Student: The target is a bacterial antibiotic biosynthesis monooxygenase. The site spans a strand near its C-terminus and the neighboring helices, and the binder is a 75-residue minibinder.

Target: MMIRIAEIEIEPNYLDDYIAILKEEAEASVRLEPGVISIYPMFHKENSNQVRILEIYADEEAYKTHLQTPHFKHYKTETENMVKSLRLIDMSAVDEQTMPQIFKKLGK

Starting binder: NNMTKKEKLIQLIQNVIDKGENKDAHAESLIEAVSNGAPKEEVEMFADYFTMGKKQYPEAIKELRDYIKEVLAEQ

Here is the predicted structure of the unmutated complex.
């Protein structure tokens, strides 16, 4: 399992456009790609141009496949002038057995 | 691990930085992506972000882009 936090700062005046495109990308990725377990976008409550995404892929091959999809390429192309900075931070789960229980609570 | 290729990549990134301002978070991300053997699409994404706003340094950028293509062709 591959876990990552994306740290994104959005250029001024692009936030609404960026969020709309990001929502489409996240929805398509989770629906169309079994190997995309989570693309869960968030933004800072006091500074909404600071976006964070919890990304979880089944494995590195799932991540590689995700990068080649039309919906990821569309996101990258349409938003690249909106992104002031991007940092990808590789993470390890503290407890992989708890993660399914957490997401089940969201699904009822 | 391609330490010689990493050293050349760092120098090409530094040449672009030396033509402009010294602070660039995407430079670190590009170096990490190449060093960790990230997929070519991730490396290309960080190369795109790093070179945005630096179009006034076309020769240094061209050298960097050509070398990135060479490194990625080995994947």
């Amino acid at each position: 399992m591959m876990i990552r936090i994306a740290e994104i700062e959005i250029e001024p005046n692009y936030l609404d456009d960026y969020i709309a495109i990001l929502k489409e990308e996240a929805e398509a990725s989770v629906r169309l790609e079994p190997g995309v377990i989570s693309i869960y976008p968030m933004f800072h409550k006091e500074n909404s141009n600071q976006v964070r995404i919890l990304e979880i892929y089944a494995d590195e091959e799932a991540y590689k496949t995700h990068l080649q999809t039309p919906h990821f390429k569309h996101y990258k192309t349409e938003t690249e002038n909106m992104v002031k900075s991007l940092r990808l931070i590789d993470m390890s789960a503290v407890d992989e057995q708890t993660m399914p229980q957490i997401f089940k609570k969201l699904g009822k | 691990n391609n330490m010689t290729k990493k050293e050349k990549l760092i120098q090409l990134i530094q040449n672009v930085i030396d033509k402009g301002e010294n602070k660039d978070a995407h430079a670190e991300s590009l170096i990490e992506a190449v060093s960790n053997g990230a997929p070519k699409e991730e490396v290309e994404m960080f190369a795109d972000y790093f070179t945005m706003g630096k179009k006034q340094y076309p020769e240094a950028i061209k050298e960097l882009r050509d070398y990135i293509k060479e490194v990625l062709a080995e994947q």

Tutor: All structures and outcomes here are computed, not measured, so real binding may differ. Each round alters the best design so far and is compared with it.

Student: Up, down or flat: binding after Ser29Trp and Pro39Leu?

Tutor: Down, by prediction. Ser29, in the binder's first helix, grazes target Leu86 and Arg87, while loop residue Pro39 rests on target Tyr63, Lys64 and Leu67. The variant has no reliable placement, so its contacts are unknown.

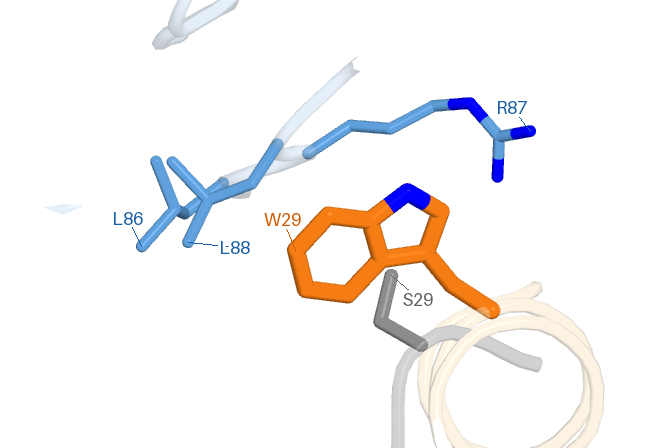
Ser29Trp, old side chain gray and new orange, with target Leu86, Arg87 and Leu88 in blue. Throughout, dashed lines are the polar contacts of just the one model drawn; the text counts only contacts that most of the models share.

Student: Suppose someone swaps in Pro39Ile and Glu42Leu. Is that an upgrade?

Tutor: No, a predicted downgrade. Glu42, in the binder's second helix, forms a salt bridge with target Arg4 and a hydrogen bond with target Tyr63. Leucine can make neither, which may be why no convincing complex emerges.

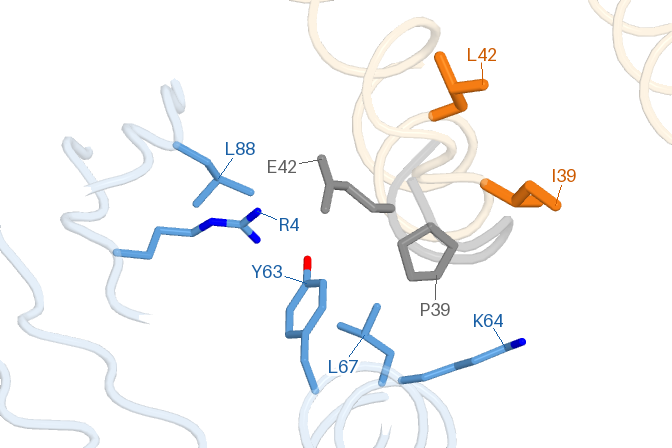
Glu42Leu and Pro39Ile overlaid on the earlier pose, with target Arg4, Tyr63 and Leu67.

Student: Should I prioritize Glu42Phe with Met52Gln?

Tutor: No, expected binding falls, and the docking is uncertain. The charge facing target Arg4 goes again, but so does the methionine lying against target Glu80 and Asn81, so either substitution could be responsible.

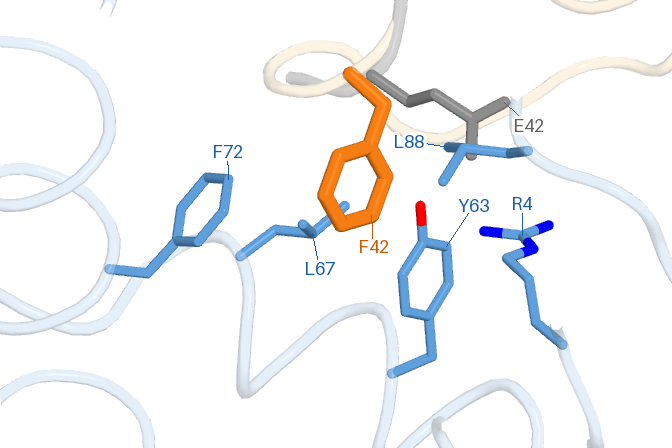
Glu42Phe overlaid on the earlier pose, with target Arg4, Tyr63 and Leu88.

Student: Which way does binding go after Met45Arg and Asp48Ala?

Tutor: Down, in the model, with no dependable pose. Binder Met45 leans on target Lys76 and Leu86, and binder Asp48 pairs with that lysine. Adding a positive charge nearby while removing a negative one is plausibly unfavorable.

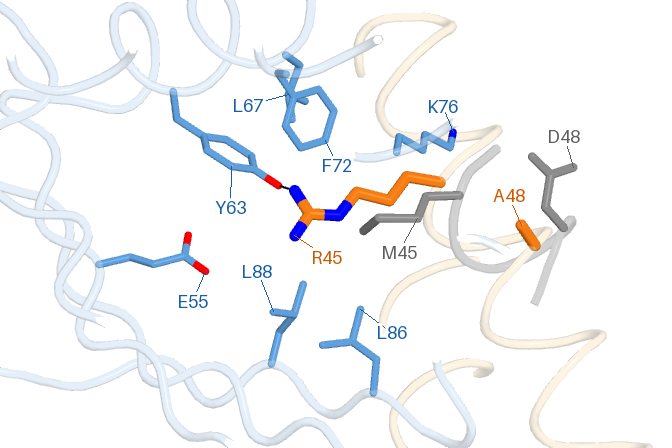
Met45Arg and Asp48Ala, with target Phe72, Lys76 and Leu86.

Student: Would His26Trp with Tyr49Phe be an upgrade?

Tutor: No, a computed downgrade, leaving the placement unresolved. Binder His26 hydrogen-bonds to the backbone of target Leu86, and binder Tyr49 lies against target Glu80, Val83 and Leu86. Tryptophan's bulk or the missing hydroxyl could matter.

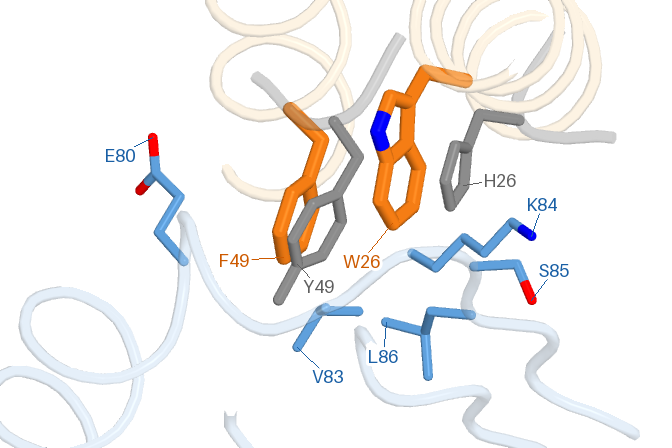
His26Trp and Tyr49Phe, with target Glu80, Val83, Ser85 and Leu86.

Student: Does Pro39Gln with Tyr49His deserve priority?

Tutor: No, predicted binding falls. The binder loses a rigid proline beside target Tyr63 and gets a smaller, more polar ring in place of the one on target Val83. Packing may suffer, though there is no trustworthy pose to check.

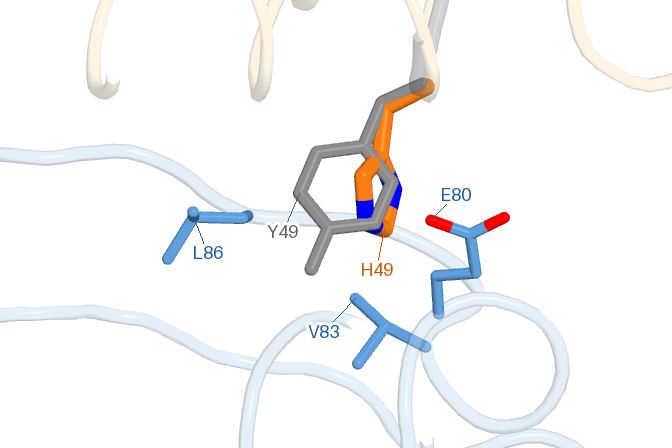
Tyr49His overlaid on the earlier pose, with target Glu80, Val83 and Leu86.

Student: Asp48Phe alone: up, down or flat?

Tutor: Down, as modelled, without a settled position on the target. The aspartate sits near the like charge of target Glu80 but bridges to target Lys76. That attraction seems worth more than relief from the repulsion.

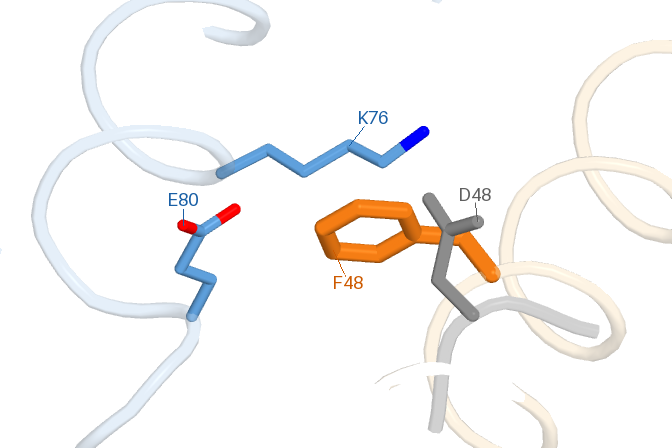
Asp48Phe, with target Lys76 and Glu80.

Student: Suppose Glu41Phe and Met45Asp go in. An upgrade?

Tutor: No, an expected downgrade, and the new contacts are unclear. Binder Glu41 touches target Leu67, which might accept phenylalanine. Aspartate, however, puts a short, charged group where methionine meets the greasy target Leu86, a possible mismatch.

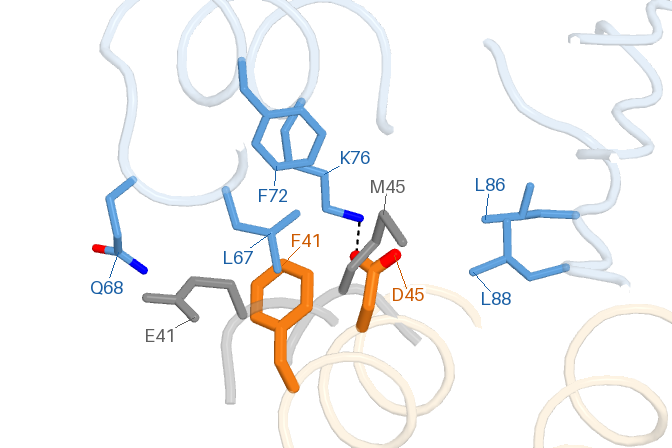
Met45Asp and Glu41Phe, with target Leu67, Lys76 and Leu86.

Student: Should I favor making Pro39Val with Asp48Ala?

Tutor: No, computed binding falls, with no credible pose. Alanine cannot keep the salt bridge to target Lys76, and valine may reshape the loop beside target Tyr63 and Lys64. The starting binder remains the best design so far.

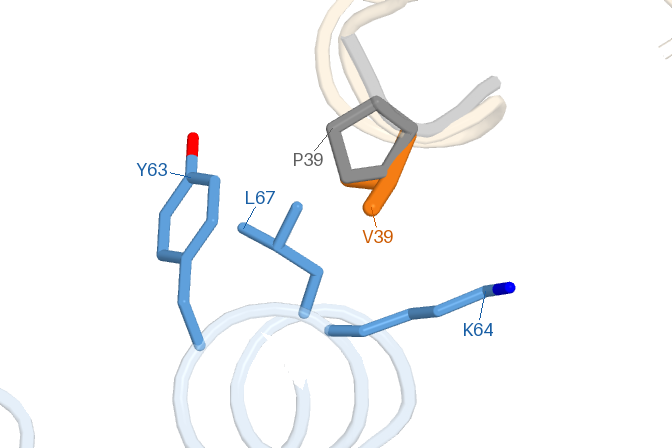
Pro39Val overlaid on the earlier pose, with target Tyr63, Lys64 and Leu67.

Student: Up, down or flat after Phe46His?

Tutor: Up, by a large predicted margin, so it carries forward. In the binder's second helix, phenylalanine touches target Leu86 and Leu88, whereas histidine keeps only Leu86. Binder Lys19 gains a salt bridge to target Glu11, and binder Asn22 hydrogen-bonds to that glutamate and meets target Lys84. Meanwhile, binder His26 loses its bond to target Leu86, and binder Pro39 leaves target Leu67. The smaller, more polar ring may let the first helix settle differently.

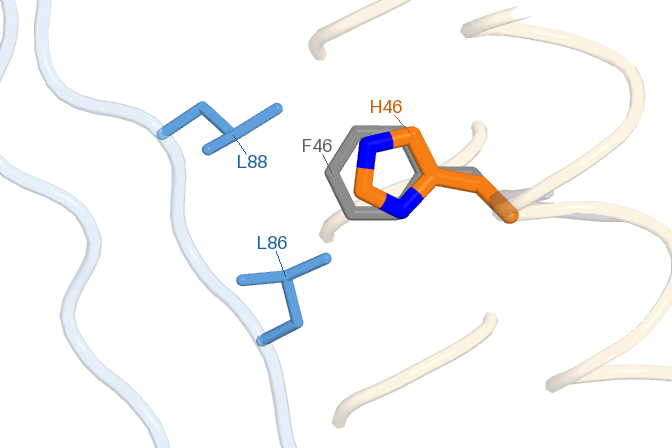
Phe46His, with target Leu86 and Leu88.

Student: Would adding Met45Tyr and Tyr49Trp be an upgrade?

Tutor: No, a steep downgrade in the prediction. The methionine fits against target Lys76 and Leu86, the tyrosine against target Glu80, Val83 and Leu86. Two bulkier side chains may crowd this patch, and no clear docking survives.

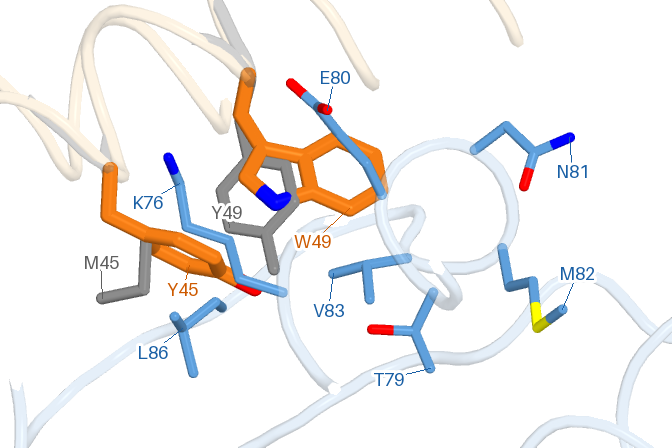
Met45Tyr and Tyr49Trp overlaid on the earlier pose, with target Lys76, Glu80 and Leu86.

Student: Should I prioritize Asn22Asp with Ser29Tyr?

Tutor: No, modelled binding falls sharply and the pose becomes doubtful. Aspartate could repel target Glu11, the asparagine's partner. Binder Ser29 now hydrogen-bonds to the backbone of target Leu86, a close approach that tyrosine probably cannot copy.

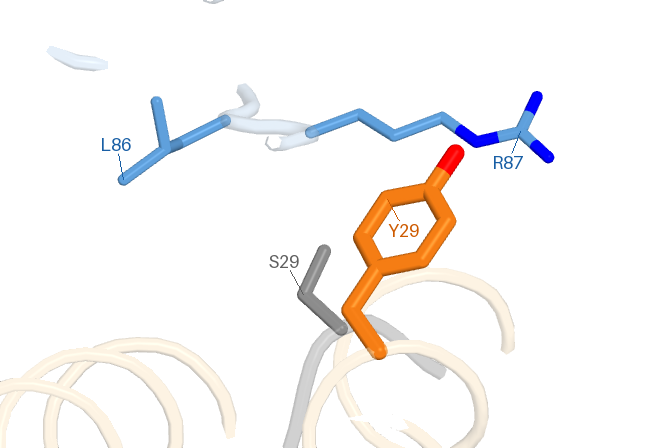
Ser29Tyr, with target Leu86 and Arg87.

Student: Where does binding go with Asn22Trp alone?

Tutor: Far down, the model says, with no reliable arrangement. The asparagine reaches from the first helix to target Glu11 and Lys84, and a large double ring may not fit there.

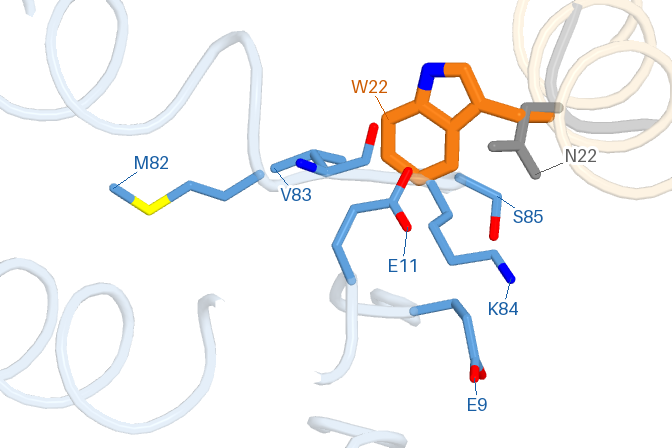
Asn22Trp overlaid on the earlier pose, with target Glu11, Val83 and Lys84.

Student: Suppose someone swaps in Asn22Ser and Val71Ile. An upgrade?

Tutor: Yes, a predicted upgrade, and both join His46 in the best design so far. Serine trades the hydrogen bond to target Glu11 for one to the backbone of target Lys84, and binder Glu21 gains a salt bridge with that lysine. Binder position 71, in the second helix, makes no lasting target contact either way. Serine is the likelier cause, but this round doesn't separate them.

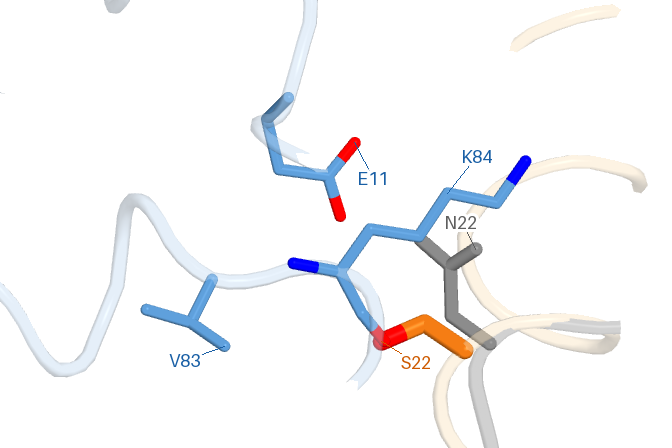
Asn22Ser, with target Glu11, Val83 and Lys84.

Student: Is His26Ser one to prioritize?

Tutor: No, expected binding drops greatly. The histidine now hydrogen-bonds to the backbone of target Val83 and Lys84 and nestles against target Val83 and Ser85. Serine, probably too short, holds none of these. Salt bridges from binder Glu21 to target Lys84 and binder Glu32 to target Arg87 also vanish.

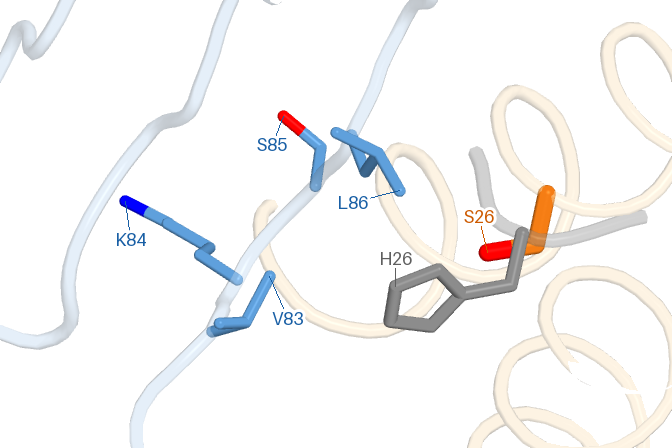
His26Ser, with target Val83, Lys84 and Ser85.

Student: Up, down or flat after His46Phe?

Tutor: Far down, as computed. Phenylalanine regains target Leu88, but binder His26 gives up its backbone bonds to target Val83 and Lys84 for one to target Leu86. This suggests that position 46 influences how the first helix lines up with the strand.

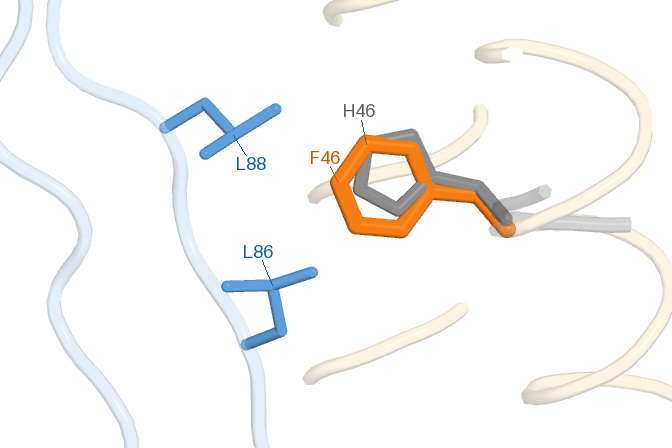
His46Phe, with target Leu86 and Leu88.

Student: Would His46Phe together with Pro39Arg be an upgrade?

Tutor: No, a large predicted downgrade. Arginine forms salt bridges with target Glu60 and Asp90 but approaches the positive target Arg4. Binder Glu41 loses target Gln68, and binder Met45 loses target Phe72. Phenylalanine again reaches target Leu88 and is costly alone, so arginine's own effect is unclear.

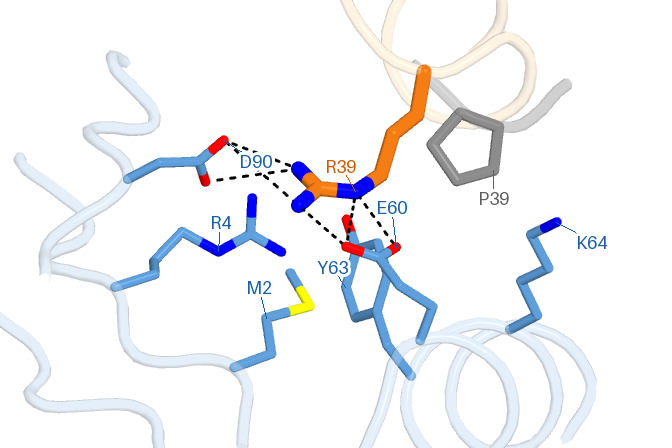
Pro39Arg, with target Arg4, Glu60, Tyr63 and Asp90.

Student: Which design comes out best overall?

Tutor: The one carrying Asn22Ser, Phe46His and Val71Ile, predicted to bind far better than the start: NNMTKKEKLIQLIQNVIDKGESKDAHAESLIEAVSNGAPKEEVEMHADYFTMGKKQYPEAIKELRDYIKEILAEQ

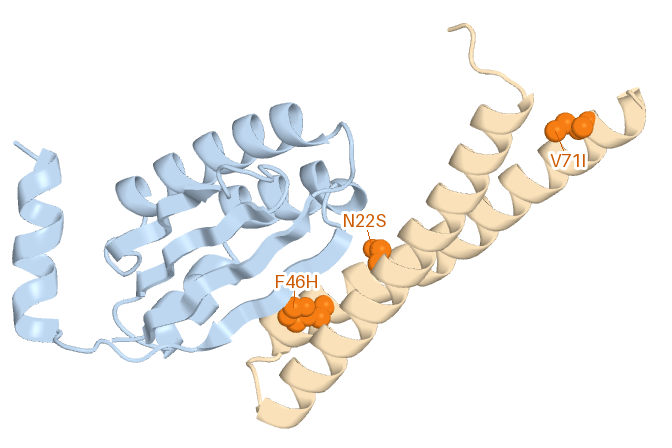
The final complex, target pale blue and binder pale orange, with side chains that differ from the start as orange spheres.

Student: What does this target want from a binder?

Tutor: The predictions favor a first helix that hydrogen-bonds to the target's backbone from Val83 to Leu86, using a small serine at binder position 22, histidine at 26 and serine at 29. Around these, binder Lys19, Glu21 and Glu32 meet opposite charges.

On the second helix, they favor histidine over phenylalanine at 46, acids at 42 and 48 for target Arg4 and Lys76, and methionine at 45 and tyrosine at 49 for packing, with proline at 39 in the preceding loop. Evidence is most direct at 22, 26, 46 and 48, since the other substituted positions change only in pairs. The predictions argue against adding bulk along the strand, shortening binder His26 or removing the acids that pair with the target's positive charges.